# Side-chain substitutions in an antibody Fv against a Paenibacillus DUF1871 family protein

This site on a DUF1871 family protein from Paenibacillus poses a problem of mixed charge. Its helices and loops carry acidic side chains and lysines, interspersed with nonpolar groups, so a charge placed on the binder to attract one residue can repel its neighbour.

Target sequence: MNNDIVQMINEWNPIEIYPLLEDEYYSEIHKIHEKSKETNSIRELAKQIHSVFAQSFKKEFDKSIEDCQSIAEKIMNITK

Starting antibody Fv: VH: QITLKESGPTLVKPTQTLTLTCTFSGFSLTTTAIAVSWIRQPPGKALEWLASIDYDDDKYYNPSLKSRLTVTKDTSKNQVVLTMTNMDPVDTATYYCARMFKLSPAYWGQGTLVTVSS VL: DIQMTQSPSSLSTSVGDRVTITCRASQDIIHKLAWYQQKPGKAPKLLIYDAIFLFSGVASRFSGSGSGTDFTFTISSLQPEDVATYFCQQAEDYPLTFGQGTKLEIK

Modelled complex:
Amino acid sequence: MNNDIVQMINEWNPIEIYPLLEDEYYSEIHKIHEKSKETNSIRELAKQIHSVFAQSFKKEFDKSIEDCQSIAEKIMNITK
Amino acid sequence: QITLKESGPTLVKPTQTLTLTCTFSGFSLTTTAIAVSWIRQPPGKALEWLASIDYDDDKYYNPSLKSRLTVTKDTSKNQVVLTMTNMDPVDTATYYCARMFKLSPAYWGQGTLVTVSS
Amino acid sequence: DIQMTQSPSSLSTSVGDRVTITCRASQDIIHKLAWYQQKPGKAPKLLIYDAIFLFSGVASRFSGSGSGTDFTFTISSLQPEDVATYFCQQAEDYPLTFGQGTKLEIK
Repeated sequence: MNNDIVQMINEWNPIEIYPLLEDEYYSEIHKIHEKSKETNSIRELAKQIHSVFAQSFKKEFDKSIEDCQSIAEKIMNITK
Repeated sequence: QITLKESGPTLVKPTQTLTLTCTFSGFSLTTTAIAVSWIRQPPGKALEWLASIDYDDDKYYNPSLKSRLTVTKDTSKNQVVLTMTNMDPVDTATYYCARMFKLSPAYWGQGTLVTVSS
Repeated sequence: DIQMTQSPSSLSTSVGDRVTITCRASQDIIHKLAWYQQKPGKAPKLLIYDAIFLFSGVASRFSGSGSGTDFTFTISSLQPEDVATYFCQQAEDYPLTFGQGTKLEIK
């Protein structure tokens, strides 16, 4: 598990869980990290971030693909 | 640290109503995506999910028991309450409350054995 | 309702052995499957969630695999403290349902 990605996603806390447990987003982070290895497109990674969180949290996830684009940029900077 | 503890009567008579209280600490039912569930286990048998209540007061019940179950919460006291009507000896079980993690009970109370007999 | 069927119902093996337990769902649950350990007189302990992820504080000798309807739980090298009953649980849809359990003993 990449600790920089964990810290960044936990700081983002898109579901707004308080208190946030360190491992709350581990499965989402894993899926997103694997997808980041498969593309260099920020737009494609943003779509994957959106899809992963929407599937996991359904109604509680209200961020747009555009919101996920800034997160995708940060992940690409960490991984590339 | 997340902790939960079940409290209530350990012996009830058939036809009586069981009320169990789950008191918890280390989290609140006021934040998004948090839920508490009740699960029971008859001696030597499989776990059976009974009911769940989440932060936005949505409630979910096992359909085989739905007419007998009510779950409520008091977020100011960090409590969830289960009421189960018309108790029968087959309802003898250890009753647990648990804080959910991705629709899986993750942090469990120690459980309380409820015996239903004359 | 989604029914969960475990195999075997009981298992006796030696310390250091690889242990494999299977769980089958009556319909596709994608990867929404959890594994639990329960020792006598104790509450269940969540070991694995989403089929493959170790829950916080869980030893690395425990692992899970599978997707769809067929899932496997593995202990890579059985330890004396692993004597317990193990359950699967589907987390795809209500009502939440559990397998009947596999009782693990040491020879």

All structures and effects on binding described here are computed predictions, not measurements. Residues are numbered sequentially along each chain, without an antibody numbering scheme.

In the starting model, CDR-H1 lies against target Ile15, Ile17 and Tyr18, while CDR-H2 meets target Lys59 and Glu60. CDR-H3 reaches target Leu21, Glu24 and Glu28, and CDR-L2 contacts target Asp23, Ser27 and His30. Each variant is compared with its parent, the best design up to that point.

## Tyrosine in place of light-chain Glu92

With tyrosine in place of light-chain Glu92, predicted binding is reduced. This CDR-L3 glutamate has no consistent target contact in the parent, and the variant cannot be placed reliably on the target, so the contacts do not explain the loss.

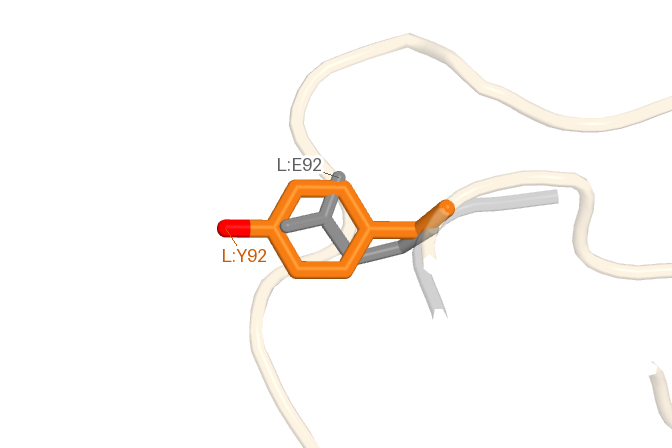
Tyrosine in place of light-chain Glu92, with the old side chain gray and the new one orange; target residues, blue in close-ups, are too distant to appear here. The close-ups each come from a single predicted structure, whose polar contacts are dashed; some don't hold up in repeat predictions, and the text doesn't count them.

## Serine in place of heavy-chain Arg99

Serine in place of heavy-chain Arg99 is predicted to diminish binding. The CDR-H3 arginine only grazes target Leu21 and Glu24, and the variant yields no dependable model of the complex. A long, positive side chain may suit this acidic neighbourhood better than a short, neutral one.

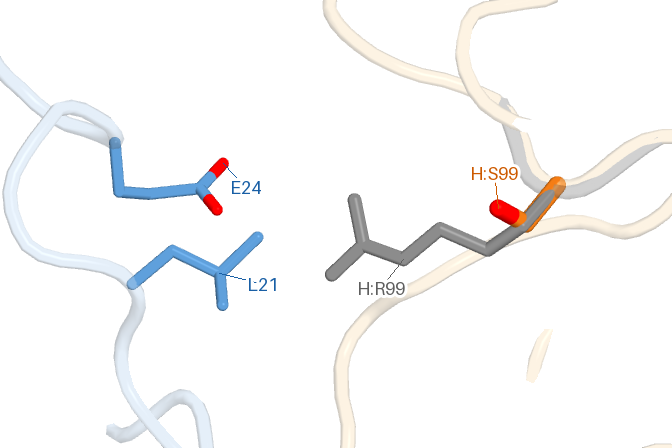
Serine in place of heavy-chain Arg99, overlaid on the parent's pose beside target Leu21 and Glu24.

## Leucine in place of light-chain Asp50

Leucine in place of light-chain Asp50 comes out behind in the prediction. The CDR-L2 aspartate forms a hydrogen bond with target Ser27, which a leucine side chain cannot do. That may account for the loss, although the variant's placement is uncertain. The starting design remains the parent.

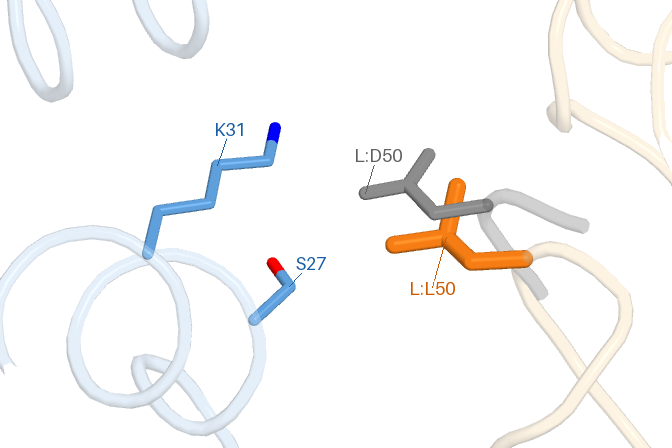
Leucine in place of light-chain Asp50, with target Ser27 and Lys31.

## Proline in place of heavy-chain Thr32, glutamate in place of light-chain His31

Together, proline in place of heavy-chain Thr32 and glutamate in place of light-chain His31 are predicted to boost binding. In CDR-H1, threonine rests against target Ile15 and Glu60, whereas proline only skims these residues and target Glu16 and Ile17. In CDR-L1, the histidine's marginal contact with target Lys31 gives way to a salt bridge, though light-chain Lys32 now also lies near that positive charge.

The salt bridge is a plausible source of the gain, but neither substitution is tested alone. Both are carried forward.

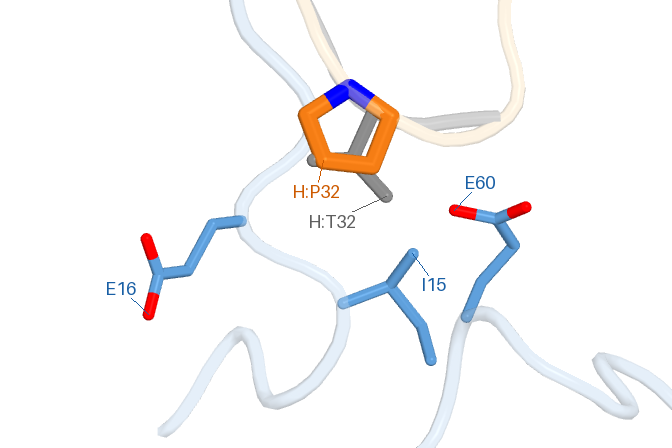
Proline in place of heavy-chain Thr32, with target Ile15, Glu16 and Glu60.

## Methionine in place of heavy-chain Pro32, glutamine in place of heavy-chain Asp56

Methionine in place of heavy-chain Pro32, combined with glutamine in place of heavy-chain Asp56, is expected to hurt. Methionine settles against target Ile15 and Glu60, and heavy-chain Thr31 gains contact with target Ile17. In CDR-H2, glutamine removes a negative charge near target Glu60 but trades the salt bridge with target Lys59 for a hydrogen bond. Losing that bridge or the rigidity of proline may outweigh the added packing, and neither substitution is kept.

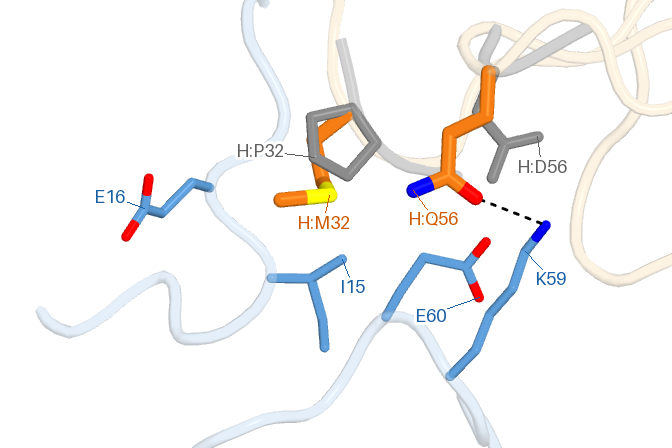
Methionine and glutamine in place of heavy-chain Pro32 and Asp56, with target Ile15, Glu16, Lys59 and Glu60.

## Tyrosine in place of light-chain Glu92, in the current parent

In this background, tyrosine in place of light-chain Glu92 leaves predicted binding essentially unchanged. Neither residue holds a persistent target contact, so it is unclear why the same substitution fares differently in the starting design. Glutamate stays.

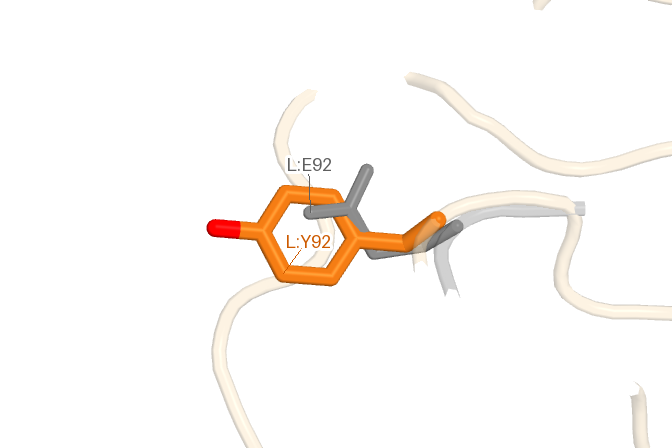
Tyrosine in place of light-chain Glu92, with no target residue near enough to show.

## Threonine in place of heavy-chain Asp58

Threonine in place of heavy-chain Asp58 comes out about level in the prediction. A salt bridge from CDR-H2 to target Lys59 becomes a hydrogen bond, and the backbone of light-chain Ser56 loses its hydrogen bond to target Asp23. Heavy-chain Asp56 also pairs with that lysine, which may make this bridge dispensable. The parent is retained.

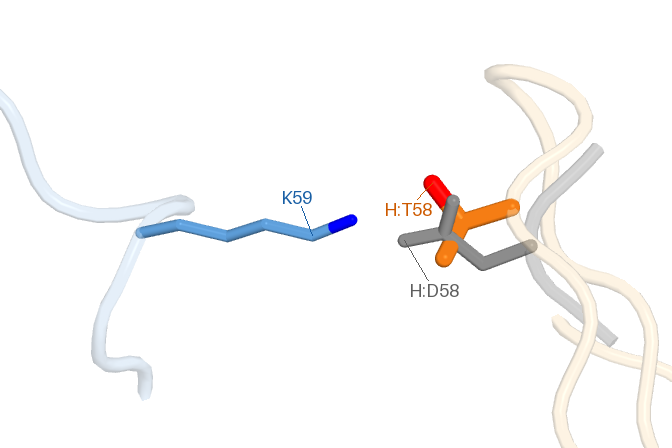
Threonine in place of heavy-chain Asp58, with target Lys59.

## Aspartate in place of light-chain Glu31

With aspartate in place of light-chain Glu31, predicted binding is improved. The salt bridge with target Lys31 persists, and light-chain Asp50 now forms one with the same lysine. Being shorter by a methylene group, aspartate may hold the lysine where both carboxylates can reach it.

The gain comes despite lost contacts between heavy-chain Tyr107 and target Leu21, light-chain Tyr49 and the backbone of target Asp23, and light-chain Phe53 and target Tyr26. This variant becomes the parent.

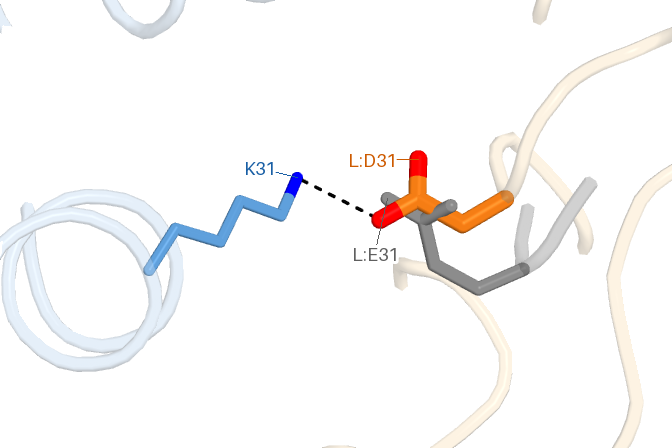
Aspartate in place of light-chain Glu31, with target Lys31.

## Leucine in place of heavy-chain Phe101

Leucine in place of heavy-chain Phe101 comes out ahead in the prediction. The CDR-H3 phenylalanine lies against target Glu24, while leucine lies against target Asp23. Heavy-chain Arg99 gains a salt bridge with target Glu24, suggesting that removing the ring gives it access to the carboxylate. Heavy-chain Ile2 also gains packing with target Leu21, as does heavy-chain Lys102 with target Ser56. The leucine is carried forward.

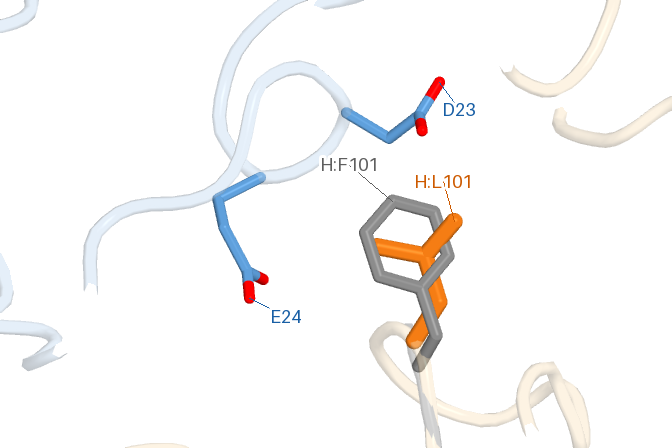
Leucine in place of heavy-chain Phe101, with target Asp23 and Glu24.

## Leucine in place of light-chain Phe55

Leucine in place of light-chain Phe55 is predicted to diminish binding sharply. Either side chain at this CDR-L2 position contacts target Asp23, but the surroundings change. The hydrogen bond from light-chain Tyr49 moves from that aspartate's side chain to its backbone, and heavy-chain Leu101 and Lys102 lose their packing with target Asp23 and Ser56, respectively. The phenyl ring may therefore help position residues of both chains, and it is retained.

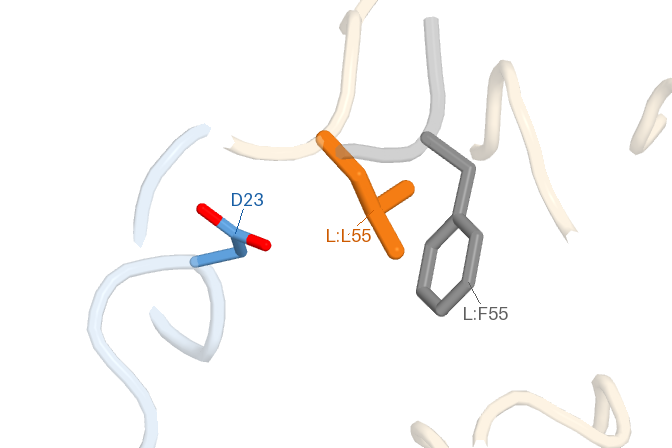
Leucine in place of light-chain Phe55, with target Asp23.

## Tyrosine in place of heavy-chain Ala33

Tyrosine in place of heavy-chain Ala33 makes little difference to predicted binding. The CDR-H1 alanine touches target Ile17; tyrosine keeps that contact, reaches target Ile15 and Phe57, and forms a hydrogen bond with target Glu24. Heavy-chain Thr31, however, loses its packing against target Tyr18, which may offset these additions. Alanine stays.

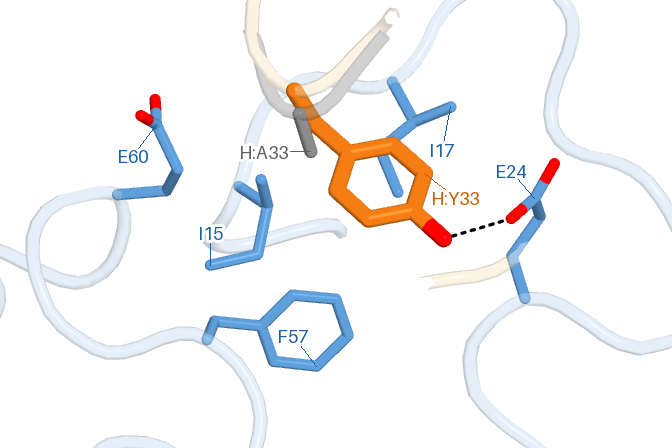
Tyrosine in place of heavy-chain Ala33, with target Ile15, Ile17, Glu24, Phe57 and Glu60.

## Tryptophan in place of light-chain Phe53

With tryptophan in place of light-chain Phe53, predicted binding is greatly reduced. The CDR-L2 phenylalanine spans Tyr26, Ser27 and His30 on a target helix, whereas tryptophan no longer meets the tyrosine. The larger indole may fit this surface poorly, although the lost contact alone hardly explains so large an effect. The substitution is dropped.

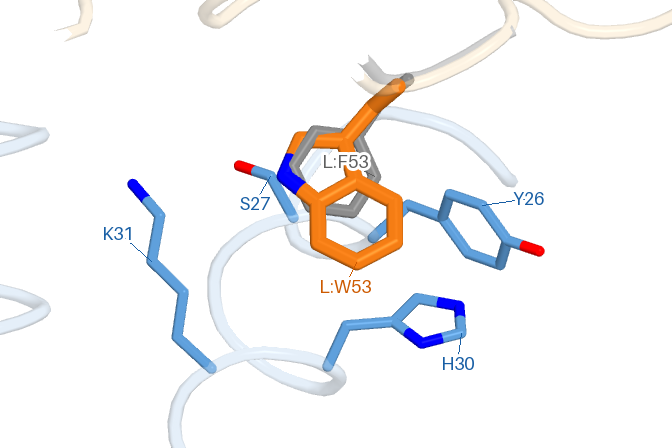
Tryptophan in place of light-chain Phe53, with target Tyr26, Ser27, His30 and Lys31.

## Aspartate in place of light-chain Ile30, arginine in place of light-chain Phe55

The variant with aspartate in place of light-chain Ile30 and arginine in place of light-chain Phe55 falls behind in the prediction. The CDR-L1 isoleucine rests on target Gln55, while aspartate finds no lasting partner. Arginine keeps the contact with target Asp23 and adds a salt bridge to it.

Heavy-chain contacts also shift: Phe27, Ile34 and Arg99 gain packing with target Pro19, Ile17 and Leu21, respectively. Heavy-chain Ile2 leaves target Leu21, and heavy-chain Asp54 loses both its bridge to target Lys59 and its proximity to target Glu60. The loss cannot be assigned to either substitution, and neither is kept.

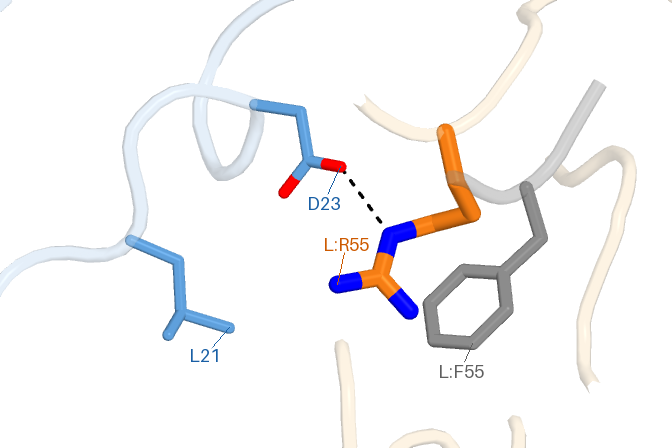
Arginine in place of light-chain Phe55, with target Leu21 and Asp23.

## Tyrosines in place of heavy-chain Asp56 and light-chain Phe55

Tyrosines in place of heavy-chain Asp56 and light-chain Phe55 are together expected to hurt binding. The heavy-chain substitution exchanges the salt bridge with target Lys59 for packing against target Glu60, and neighbouring heavy-chain Tyr55 loses its hydrogen bond and packing with that glutamate. The light-chain tyrosine contacts target Asp23, as phenylalanine does. These changes suggest a disturbed CDR-H2, but a cost from the light-chain hydroxyl cannot be excluded. The parent stands.

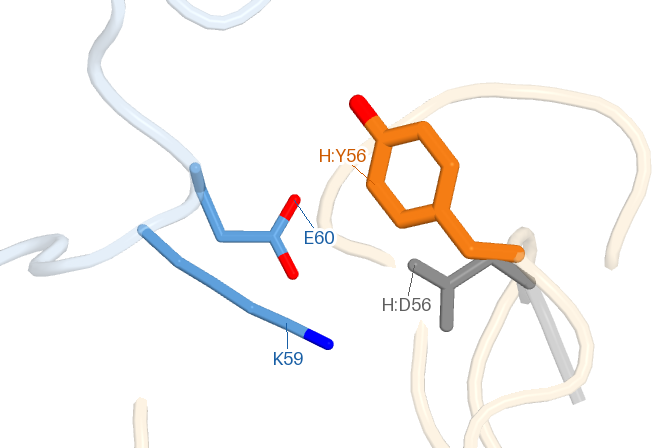
Tyrosine in place of heavy-chain Asp56, with target Lys59 and Glu60.

## Asparagine in place of light-chain Leu54

With asparagine in place of light-chain Leu54, predicted binding is about the same. Both side chains merely brush target Asp23, consistent with a minor role for this CDR-L2 position. Leucine is retained.

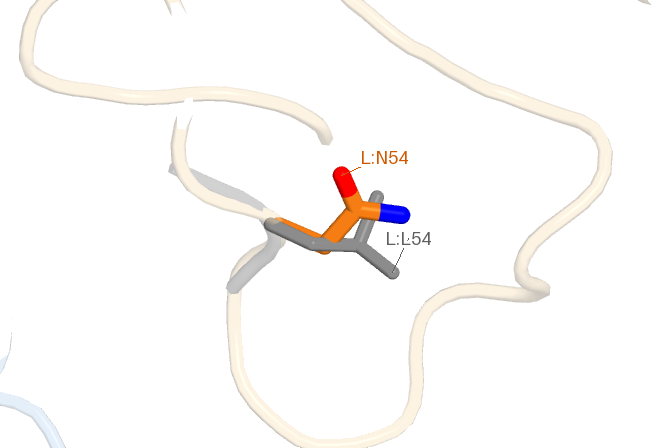
Asparagine in place of light-chain Leu54, with no target residue close enough to draw.

## Arginine in place of light-chain Phe55, tyrosine in place of light-chain Glu92

Arginine in place of light-chain Phe55, paired with tyrosine in place of light-chain Glu92, reduces predicted binding. Arginine again adds a salt bridge to the contact with target Asp23, with the same packing shifts at heavy-chain Ile2, Phe27, Ile34 and Arg99. Heavy-chain Leu101 and Lys102 also lose their packing with target Asp23 and Ser56.

In this parent, light-chain Glu92 engages target Lys58 through a salt bridge and a backbone hydrogen bond, and tyrosine keeps neither. Its earlier neutral result therefore need not apply, and either substitution could contribute. Neither is adopted.

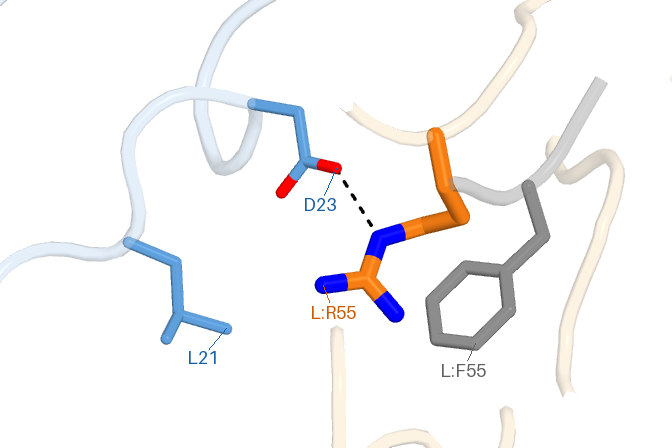
Arginine in place of light-chain Phe55, shown with target Leu21 and Asp23.

## Aspartate in place of heavy-chain Tyr60, tyrosine in place of light-chain Phe53

Aspartate in place of heavy-chain Tyr60 and tyrosine in place of light-chain Phe53 together leave predicted binding roughly unchanged. The heavy-chain position gives up only a glancing contact with target Lys59, and heavy-chain Asp56 is no longer close to target Glu60. The light-chain tyrosine preserves packing with target Tyr26, Ser27 and His30, reaches target Lys31, and forms a hydrogen bond with the histidine. A single ring appears to suit this helix, at least in this pairing. The parent is kept.

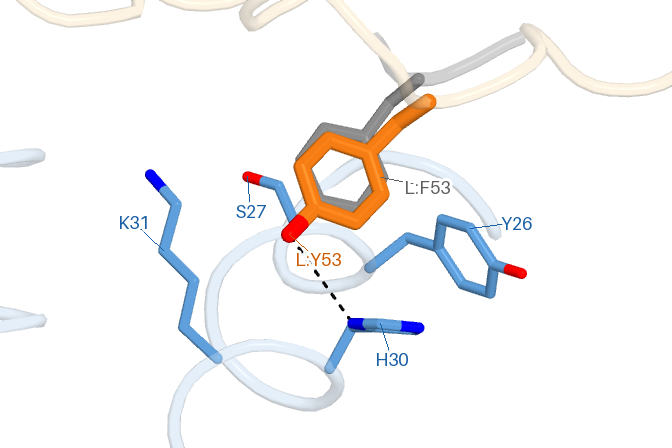
Tyrosine in place of light-chain Phe53, with target Tyr26, Ser27, His30 and Lys31.

## The resulting design and the preferences of the site

The best design of the series has proline in place of heavy-chain Thr32, leucine in place of heavy-chain Phe101 and aspartate in place of light-chain His31. It comes out far ahead of the starting design in the prediction, and its interface is modelled with confidence.

Final sequence: VH: QITLKESGPTLVKPTQTLTLTCTFSGFSLTTPAIAVSWIRQPPGKALEWLASIDYDDDKYYNPSLKSRLTVTKDTSKNQVVLTMTNMDPVDTATYYCARMLKLSPAYWGQGTLVTVSS VL: DIQMTQSPSSLSTSVGDRVTITCRASQDIIDKLAWYQQKPGKAPKLLIYDAIFLFSGVASRFSGSGSGTDFTFTISSLQPEDVATYFCQQAEDYPLTFGQGTKLEIK

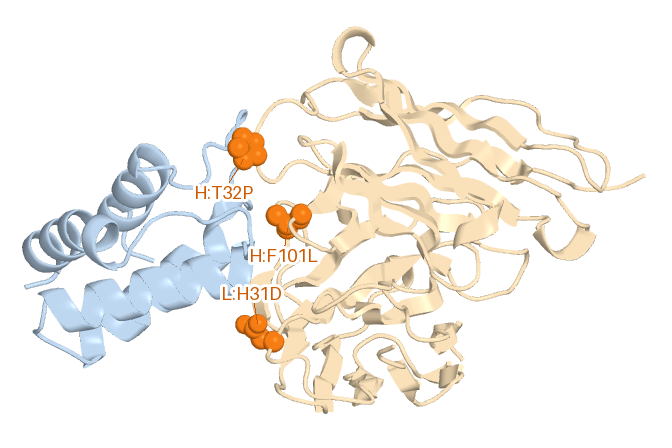
The whole final complex, with the target pale blue, the binder pale orange and side chains that differ from the start as orange spheres.

The predictions favor carboxylates facing the target's lysines. Light-chain Asp31 and Asp50 share target Lys31, with aspartate preferred to glutamate at light-chain position 31. Light-chain Glu92 meets target Lys58, and heavy-chain Asp54, Asp56 and Asp58 surround target Lys59, though the last of these tolerates threonine. Conversely, target Glu24 and Glu28 are matched by basic residues, heavy-chain Arg99 and Lys102.

For packing, the predictions favor leucine over phenylalanine at heavy-chain position 101, phenylalanine at light-chain position 55, and phenylalanine or possibly tyrosine at light-chain position 53. Heavy-chain Thr31, Ala33 and Tyr55 supply further contact with target Tyr18, Ile17 and Glu60.

The predictions argue most strongly against tryptophan at light-chain position 53 and leucine at light-chain position 55. They also disfavor serine in place of heavy-chain Arg99 and leucine in place of light-chain Asp50. Added contacts alone are a poor guide at this site, because a new salt bridge or a larger ring often comes with lost contacts elsewhere in the modelled interface.